# Designing a minibinder against UPF0301 protein D2T30_12415

The target is UPF0301 protein D2T30_12415, from Alphaproteobacteria.

Target sequence: MDMTGKLLIAMPGMEDPRFEHAVVAICAHSPEGAMGLIVNKPLPKPAMSDLLGQLGITVPTSDLRGGEPILFGGPVETGRGFVLHSRDWPRGADQAGAIMEVSPDMAMTATRDILEAMASGHGPERALLALGYAGWGPGQLEAEIMSNGWLVADGDAELALGADHATKWMRALGAMGIDPRTLSASAGRA

Starting binder sequence: SYNMSPEGQARILYVMFMRLLENYKRAKTPEEKARYAGFFDSDDLRAIFEEILKRGGFSKDQREKMKASLEVKIKKEPENPKYRKLYEEVLKQ

Here is the predicted structure of the unmutated complex.
Amino acid sequence: MDMTGKLLIAMPGMEDPRFEHAVVAICAHSPEGAMGLIVNKPLPKPAMSDLLGQLGITVPTSDLRGGEPILFGGPVETGRGFVLHSRDWPRGADQAGAIMEVSPDMAMTATRDILEAMASGHGPERALLALGYAGWGPGQLEAEIMSNGWLVADGDAELALGADHATKWMRALGAMGIDPRTLSASAGRA
Amino acid sequence: SYNMSPEGQARILYVMFMRLLENYKRAKTPEEKARYAGFFDSDDLRAIFEEILKRGGFSKDQREKMKASLEVKIKKEPENPKYRKLYEEVLKQ
């Protein structure tokens, strides 16, 4: 079972509230374990400009679009940033750093150079910056799927990388033909 | 999963590292190869190894897989000292 590039959609019975209604992009999955990023939970702090400033990355003052929110990627190593992005970046042969293929349409990069590219307007067409990640030990993700903790969906890059975070969980279910009201939710009915 | 042990974190770092290595192995065009070659020329590789060592090191199976992969790389690129340096670090385990 290799879920790399798939989306996990949290079922309502999720015990950890940090994964309530989570949509998780699986970035790597093997018999040794799995790593993923939550793609629909904005952090109130820091703002993108604050984080870039802390890293010494200059953002042009003419950029008036404001910042995309930084996301809570998961509870592991919450001080580390990970960028899930479209594969139109990098451009040319001179890019450096660790670029991990996630799917035909998505990659994950966790190095300073993608942040510099994003700040200068030369980044990927679509990108999400997450702090921390979700991790599973050997066999753990498989067991959680078999016990109906997660629904598994194809890794639609438009859904995964989209900016409308508040509706992602509902839209992911809708794309599967699932009405959220039909899901078993013992906590939600009490 | 939520409060992953240091050994669990080291295992996830290994999972990510092996995926990066597999991406490089599957690259076909010169552009694709150049895109992933930066991993081996960056501090990222050293940082990953240091974190795994800090959190309990590599398992025996992990060491054998890495050793085999690095031997192939050293044979193909004998002038690149970074593969040989990594090989020596794996042997210290």
């Amino acid at each position: 079972m290799d879920m790399t590039g798939k989306l996990l959609i949290a079922m309502p019975g999720m015990e950890d509230p940090r994964f309530e209604h989570a949509v998780v992009a699986i970035c790597a999955h093997s018999p040794e374990g799995a790593m993923g990023l939550i793609v629909n939970k904005p952090l109130p702090k820091p703002a993108m400009s604050d984080l870039l400033g802390q890293l010494g990355i200059t953002v042009p003052t003419s950029d008036l679009r404001g910042g995309e929110p930084i996301l809570f990627g998961g509870p592991v190593e919450t001080g580390r940033g990970f960028v899930l992005h479209s594969r139109d970046w990098p451009r040319g042969a001179d890019q450096a750093g660790a670029i991990m293929e996630v799917s035909p349409d998505m990659a994950m990069t966790a190095t300073r150079d993608i942040l510099e590219a994003m700040a200068s307007g030369h980044g990927p067409e679509r990108a999400l910056l997450a702090l921390g990640y979700a991790g599973w030990g050997p066999g753990q993700l498989e067991a959680e799927i078999m016990s109906n903790g997660w629904l598994v969906a194809d890794g639609d890059a438009e859904l995964a990388l989209g900016a409308d975070h508040a509706t992602k969980w509902m839209r992911a279910l809708g794309a599967m033909g699932i009405d959220p009201r039909t899901l078993s939710a013992s906590a939600g009915r009490a | 999963s939520y409060n992953m042990s240091p050994e669990g974190q080291a295992r996830i770092l290994y999972v990510m590292f092996m995926r990066l290595l597999e991406n490089y192995k599957r690259a076909k065009t010169p552009e694709e190869k150049a895109r992933y070659a930066g991993f081996f020329d960056s501090d990222d590789l050293r940082a990953i190894f240091e974190e795994i060592l800090k959190r309990g090191g590599f398992s025996k199976d992990q060491r054998e897989k890495m050793k085999a992969s690095l031997e192939v790389k050293i044979k193909k690129e004998p002038e690149n000292p970074k593969y040989r340096k990594l090989y020596e670090e794996v042997l210290k385990q």

All structures and binding outcomes here are computed predictions, not measurements.

1. The starting binder is the first reference for comparison. Its I12 rests against target M35 and Y133, its A34 touches target A93, and its D44 hydrogen-bonds to the backbone of target A98. Are the swaps I12Y, A34V and D44Y together neutral for binding? Result: No, they are predicted to be highly detrimental, and the reference stays. No reliable bound pose emerges. Tyrosine may be too bulky at position 12, but any of the swaps could be responsible.

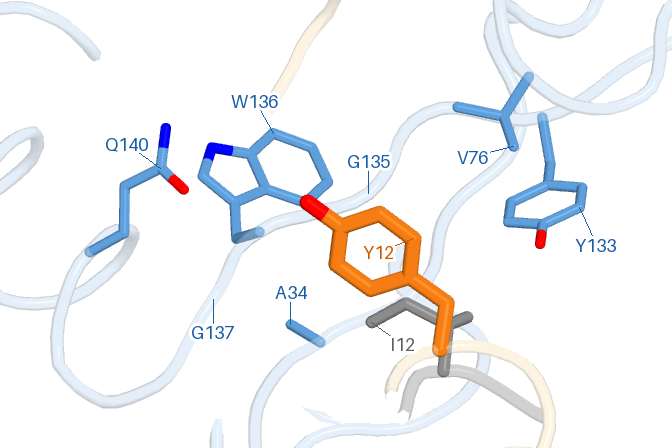
I12Y, with the old side chain gray, the new one orange, and target residues, including V76, Y133 and W136, blue. The close-ups each come from a single predicted structure, whose polar contacts are dashed; the text goes by what most predictions agree on, which may be fewer bonds.

2. Binder Q9, in helix 1, lies against target V76. How would you describe the impact of Q9M? Result: Negative, by prediction, so Q9 stays. Methionine touches target V76 and E77, while binder D44 loses its hydrogen bond to the target backbone. A polar amide may suit this partly acidic loop better.

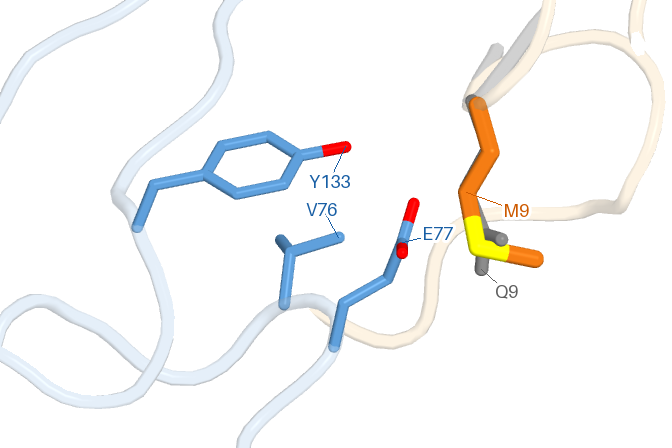
Q9M beside target V76, E77 and Y133.

3. Binder E22 has no lasting target contact. In helix 2, A34 touches target A93, and R35 lies on target P90 and I99, near the positive R87. Are E22K, A34R and R35Y a help, a hindrance, or neither? Result: A large predicted help, and this variant becomes the reference. Y35 keeps the packing and hydrogen-bonds to the backbone of target W89, while K22 and R34 make no stable contact. Binder R19 and E51 gain salt bridges to target E101 and R80, respectively. Replacing charge repulsion with a hydrogen bond plausibly contributes, though no swap is isolated here.

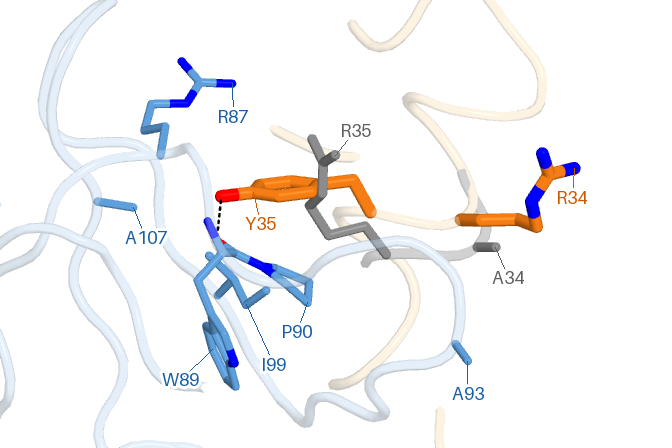
R35Y and A34R near target R87, W89, P90, A93 and I99.

4. Binder A37, in helix 2, has no regular partner on the target. Would A37T be a gain or a loss? Result: A large predicted loss, so A37 stays. Threonine finds no partner either, yet binder R19 loses its salt bridge, and Y35 and Y36 lose hydrogen bonds to target W89 and R87. The branched side chain may disturb the helix.

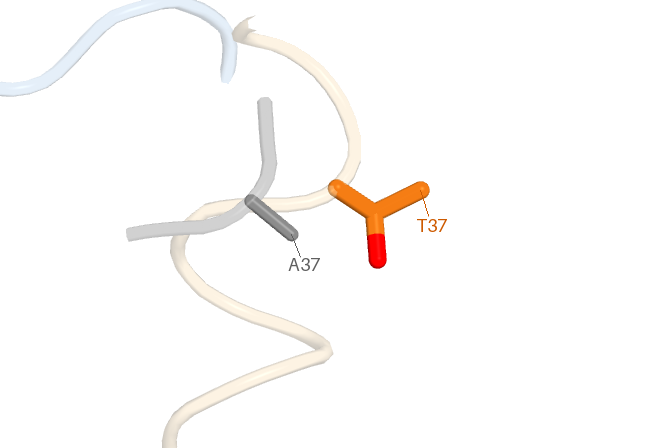
A37T, with no target residue close enough to draw.

5. Binder Y2, in the opening loop, rests on target D16 and F19. In helix 3, D44 grazes target G97 and A98, and E51 pairs with target R80 near E77. Does the Y2W, D44L, E51L variant retain, exceed or fall short of the reference's binding? Result: It is predicted to fall far short and is dropped. W2 only brushes target R18, L44 makes glancing contacts, and L51 has no lasting ones. Lost loop packing and the missing salt bridge may both matter.

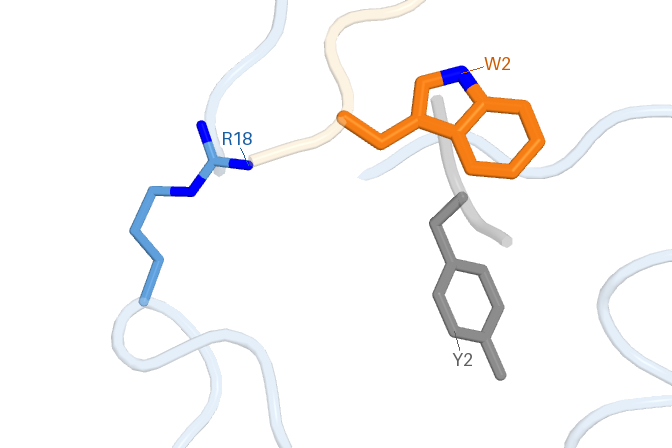
Y2W near target R18, with the old binder laid onto the new pose.

6. Binder Q9 now touches target V76 and E77. Is Q9K a neutral change? Result: No, it is computed to be strongly detrimental, so Q9 stays. Lysine touches only V76, forming no salt bridge with E77, and binder R19 loses its bridge to target E101. Since methionine also fares worse, the site appears to prefer a neutral polar group.

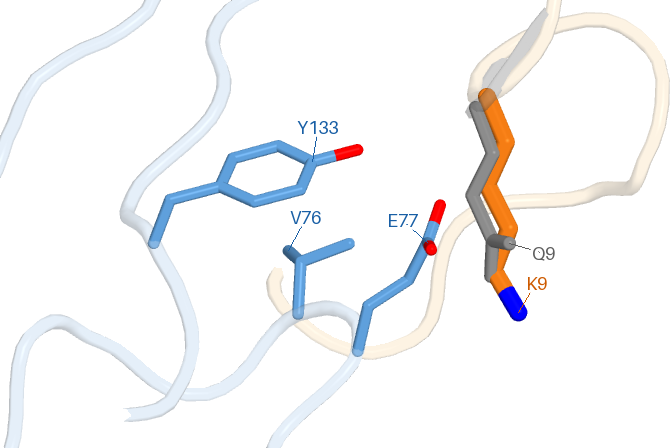
Q9K beside target V76, E77 and Y133.

7. Binder Y2 lies on target D16 and F19, and binder R19 on target T4, A28 and M100. R19 and its helix 1 neighbor N23 hydrogen-bond to the backbone of target E101, with R19 adding a salt bridge. What is the impact of Y2R, R19Q and N23Q? Result: Strongly negative in the prediction, and the reference stands. Both glutamines keep backbone bonds, but R2 only skims the target, and binder Y35 and Y36 lose their hydrogen bonds. The bridge to E101 passes to binder R26, which apparently cannot offset these losses.

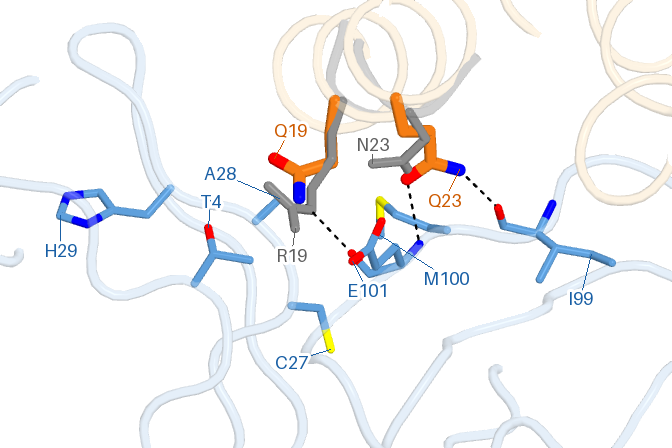
R19Q and N23Q near target T4, A28, I99, M100 and E101.

8. Binder I12 contacts target M35 and Y133, while binder Y14 leans on target E32 and binder Q62 grazes it. What is your verdict on I12K, Y14R and Q62H: help, hindrance or neither? Result: A major predicted hindrance, so none is kept. The binder cannot be placed with confidence. Putting a charge into the hydrophobic contact at position 12 is one possible cause.

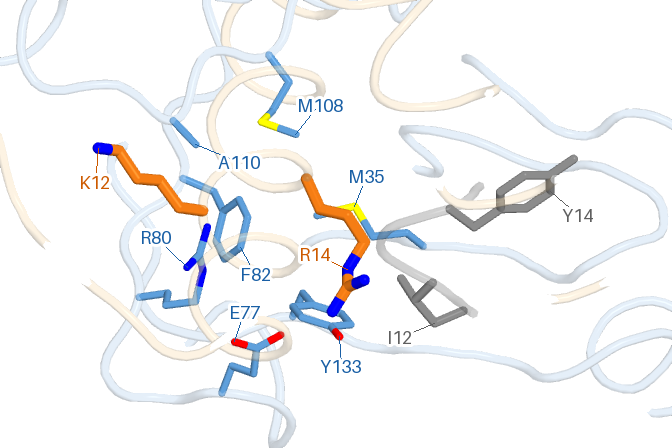
Y14R and I12K near target M35, E77, R80 and Y133, with the variant laid onto the earlier design's pose.

9. Binder N3 brushes target R18, Y35 bonds to the backbone of target W89, and E51 pairs with target R80. Would N3V, Y35L and E51G be a gain or a loss? Result: A predicted loss, leaving the reference unchanged. V3 settles against target G135 and W136, and L35 still covers target P90 and I99 but lacks the hydrogen bond. Binder positions 51 and 55 lose their salt bridges. These polar losses may outweigh the added packing.

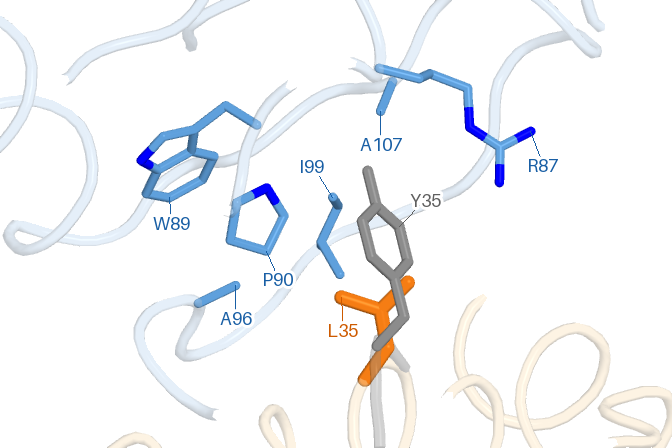
Y35L among target R87, W89, P90 and I99.

10. Binder N3 lightly touches target R18, while binder R19 and E51 bridge to target E101 and R80. Does the N3Y, R19F, E51Y variant retain, exceed or fall short of the reference's binding? Result: Its modelled binding falls far short, and it is discarded. No dependable complex appears. Phenylalanine cannot reproduce arginine's polar bonds, though the other swaps may share the blame.

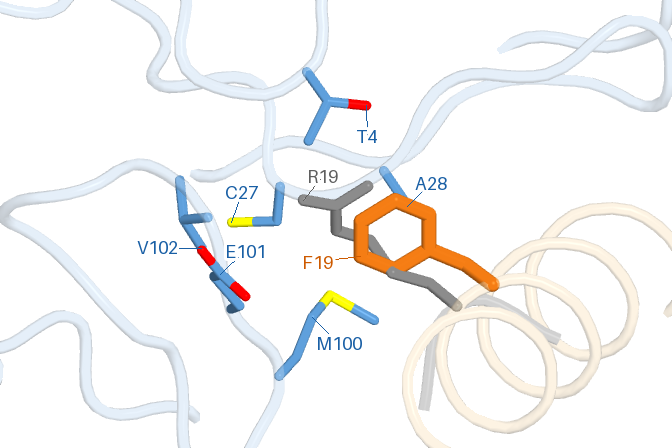
R19F near target T4, A28, M100 and E101.

11. In binder helix 1, V15 fits against target A28, E32 and G33, and M16 against target M35 and M100. Binder R55 pairs with target E77, close to R80. Are V15I, M16V and R55L neutral together? Result: No, they are predicted to be very detrimental and are not kept. The pose is uncertain, so no contacts explain this. Side-chain shape may matter in the hydrophobic patch, and leucine cannot form a salt bridge.

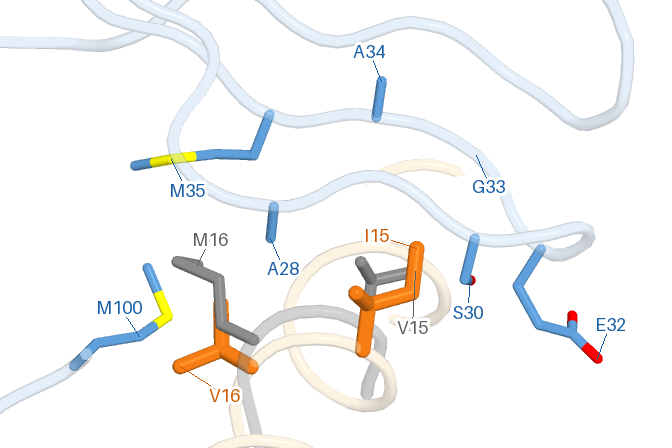
V15I and M16V near target A28, E32, G33, M35 and M100.

12. Binder Y35 covers target P90 and I99 and bonds to the W89 backbone. How would you describe the impact of Y35K? Result: Sharply negative, as computed, so Y35 stays. Lysine keeps only P90, and binder R19 loses its salt bridge. Considered alongside the arginine and leucine variants, this suggests a preference for an uncharged side chain that both packs and hydrogen-bonds.

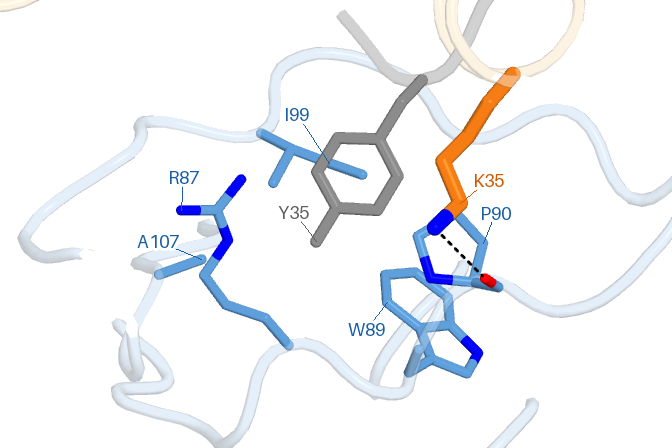
Y35K among target R87, W89, P90 and I99.

13. Binder Y2 contacts target D16 and F19, Q9 contacts target V76 and E77, and F39, in helix 2, contacts target A98. Do Y2V, Q9F and F39Y help, hinder or do neither? Result: They greatly hinder predicted binding, and the reference holds. No trustworthy pose is found. Losing glutamine fits the earlier results at position 9, but its share cannot be separated.

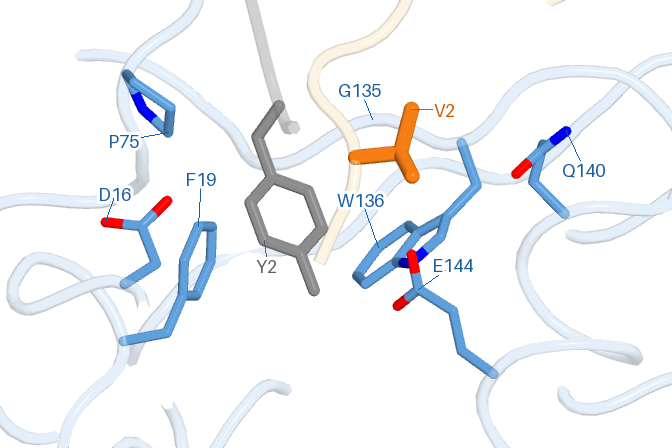
Y2V near target D16, F19, P75 and W136.

14. Binder K65, in helix 4, forms a salt bridge with target E32. Would K65N be a gain or a loss? Result: A predicted gain, and this variant becomes the reference. Asparagine gives up the bridge and makes no lasting target contact, so the contacts do not explain the improvement.

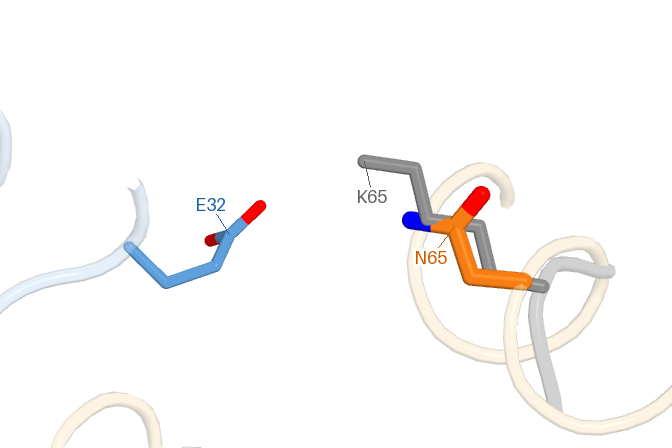
K65N beside target E32.

15. Binder R19 lies across target T4, A28 and M100 and holds target E101 by a backbone hydrogen bond and a salt bridge. Does the R19M variant retain, exceed or fall short of the reference's binding? Result: It falls far short in the prediction, so R19 stays. No convincing pose remains. Methionine offers a long chain without the charged tip, suggesting that arginine's polar bonds are central.

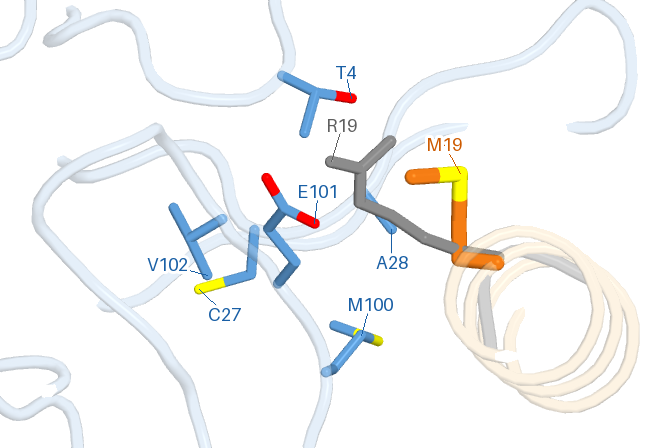
R19M near target T4, A28, M100 and E101.

16. Binder S1 has no stable contact, N23 bonds to the backbone of target E101, and E51 now only grazes target R80. Are S1R, N23Y and E51R neutral together? Result: No, they are predicted to be severely detrimental and are dropped. The binder has no reliable placement. Y23 may crowd the target backbone, or R51 may repel target R80.

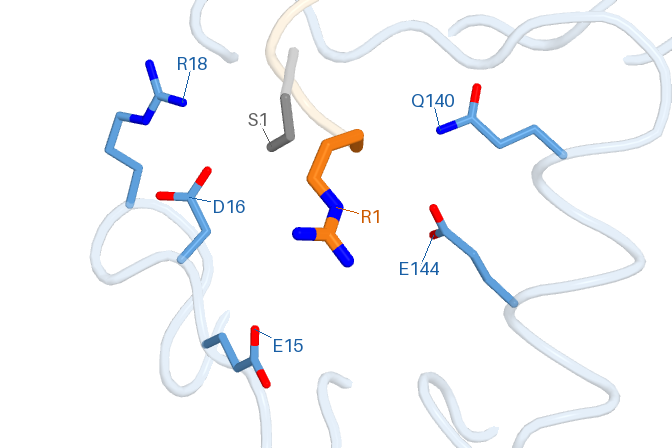
S1R near target E15, D16, R18, Q140 and E144.

The best design overall is variant 14, which carries E22K, A34R, R35Y and K65N. It is predicted to bind far better than the start, with a confidently modelled interface.

Final binder sequence: SYNMSPEGQARILYVMFMRLLKNYKRAKTPEEKRYYAGFFDSDDLRAIFEEILKRGGFSKDQRENMKASLEVKIKKEPENPKYRKLYEEVLKQ

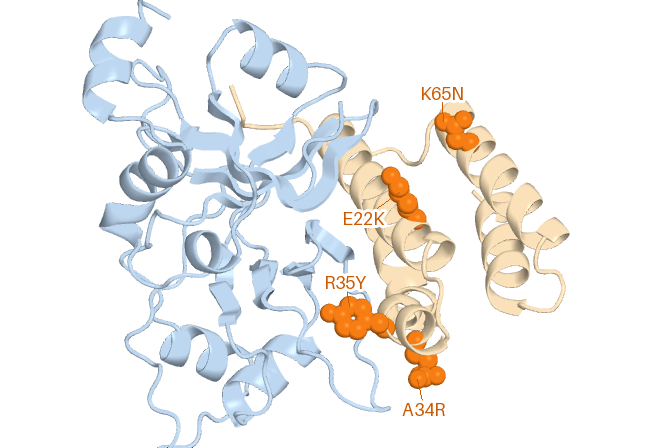
The final complex, with the target pale blue, the binder pale orange, and side chains that differ from the start as orange spheres.

The predictions favor a binder whose helix 1 lays hydrophobic I12, V15, M16 and L20 over target A28, M35, I99, M100 and Y133, while arginine at 19 and asparagine at 23 hold target E101. They also favor glutamine at 9, against target V76 and E77, and tyrosine at 35, which packs against target P90 and I99 and bonds to the W89 backbone. Single swaps support binder Q9, R19 and Y35, along with A37 and N65, which have no lasting target contact. Evidence for the other positions, including the aromatic Y2, Y14, Y36 and F39 and the salt-bridging R55, comes only from contacts or combined swaps.

The predictions disfavor positive charge at binder positions 9 and 35, hydrophobic replacements at 9 and 19, and threonine at 37. A nearby opposite charge on the target is not reason enough to choose a residue: lysine fares worse than a neutral amide at both 9 and 65.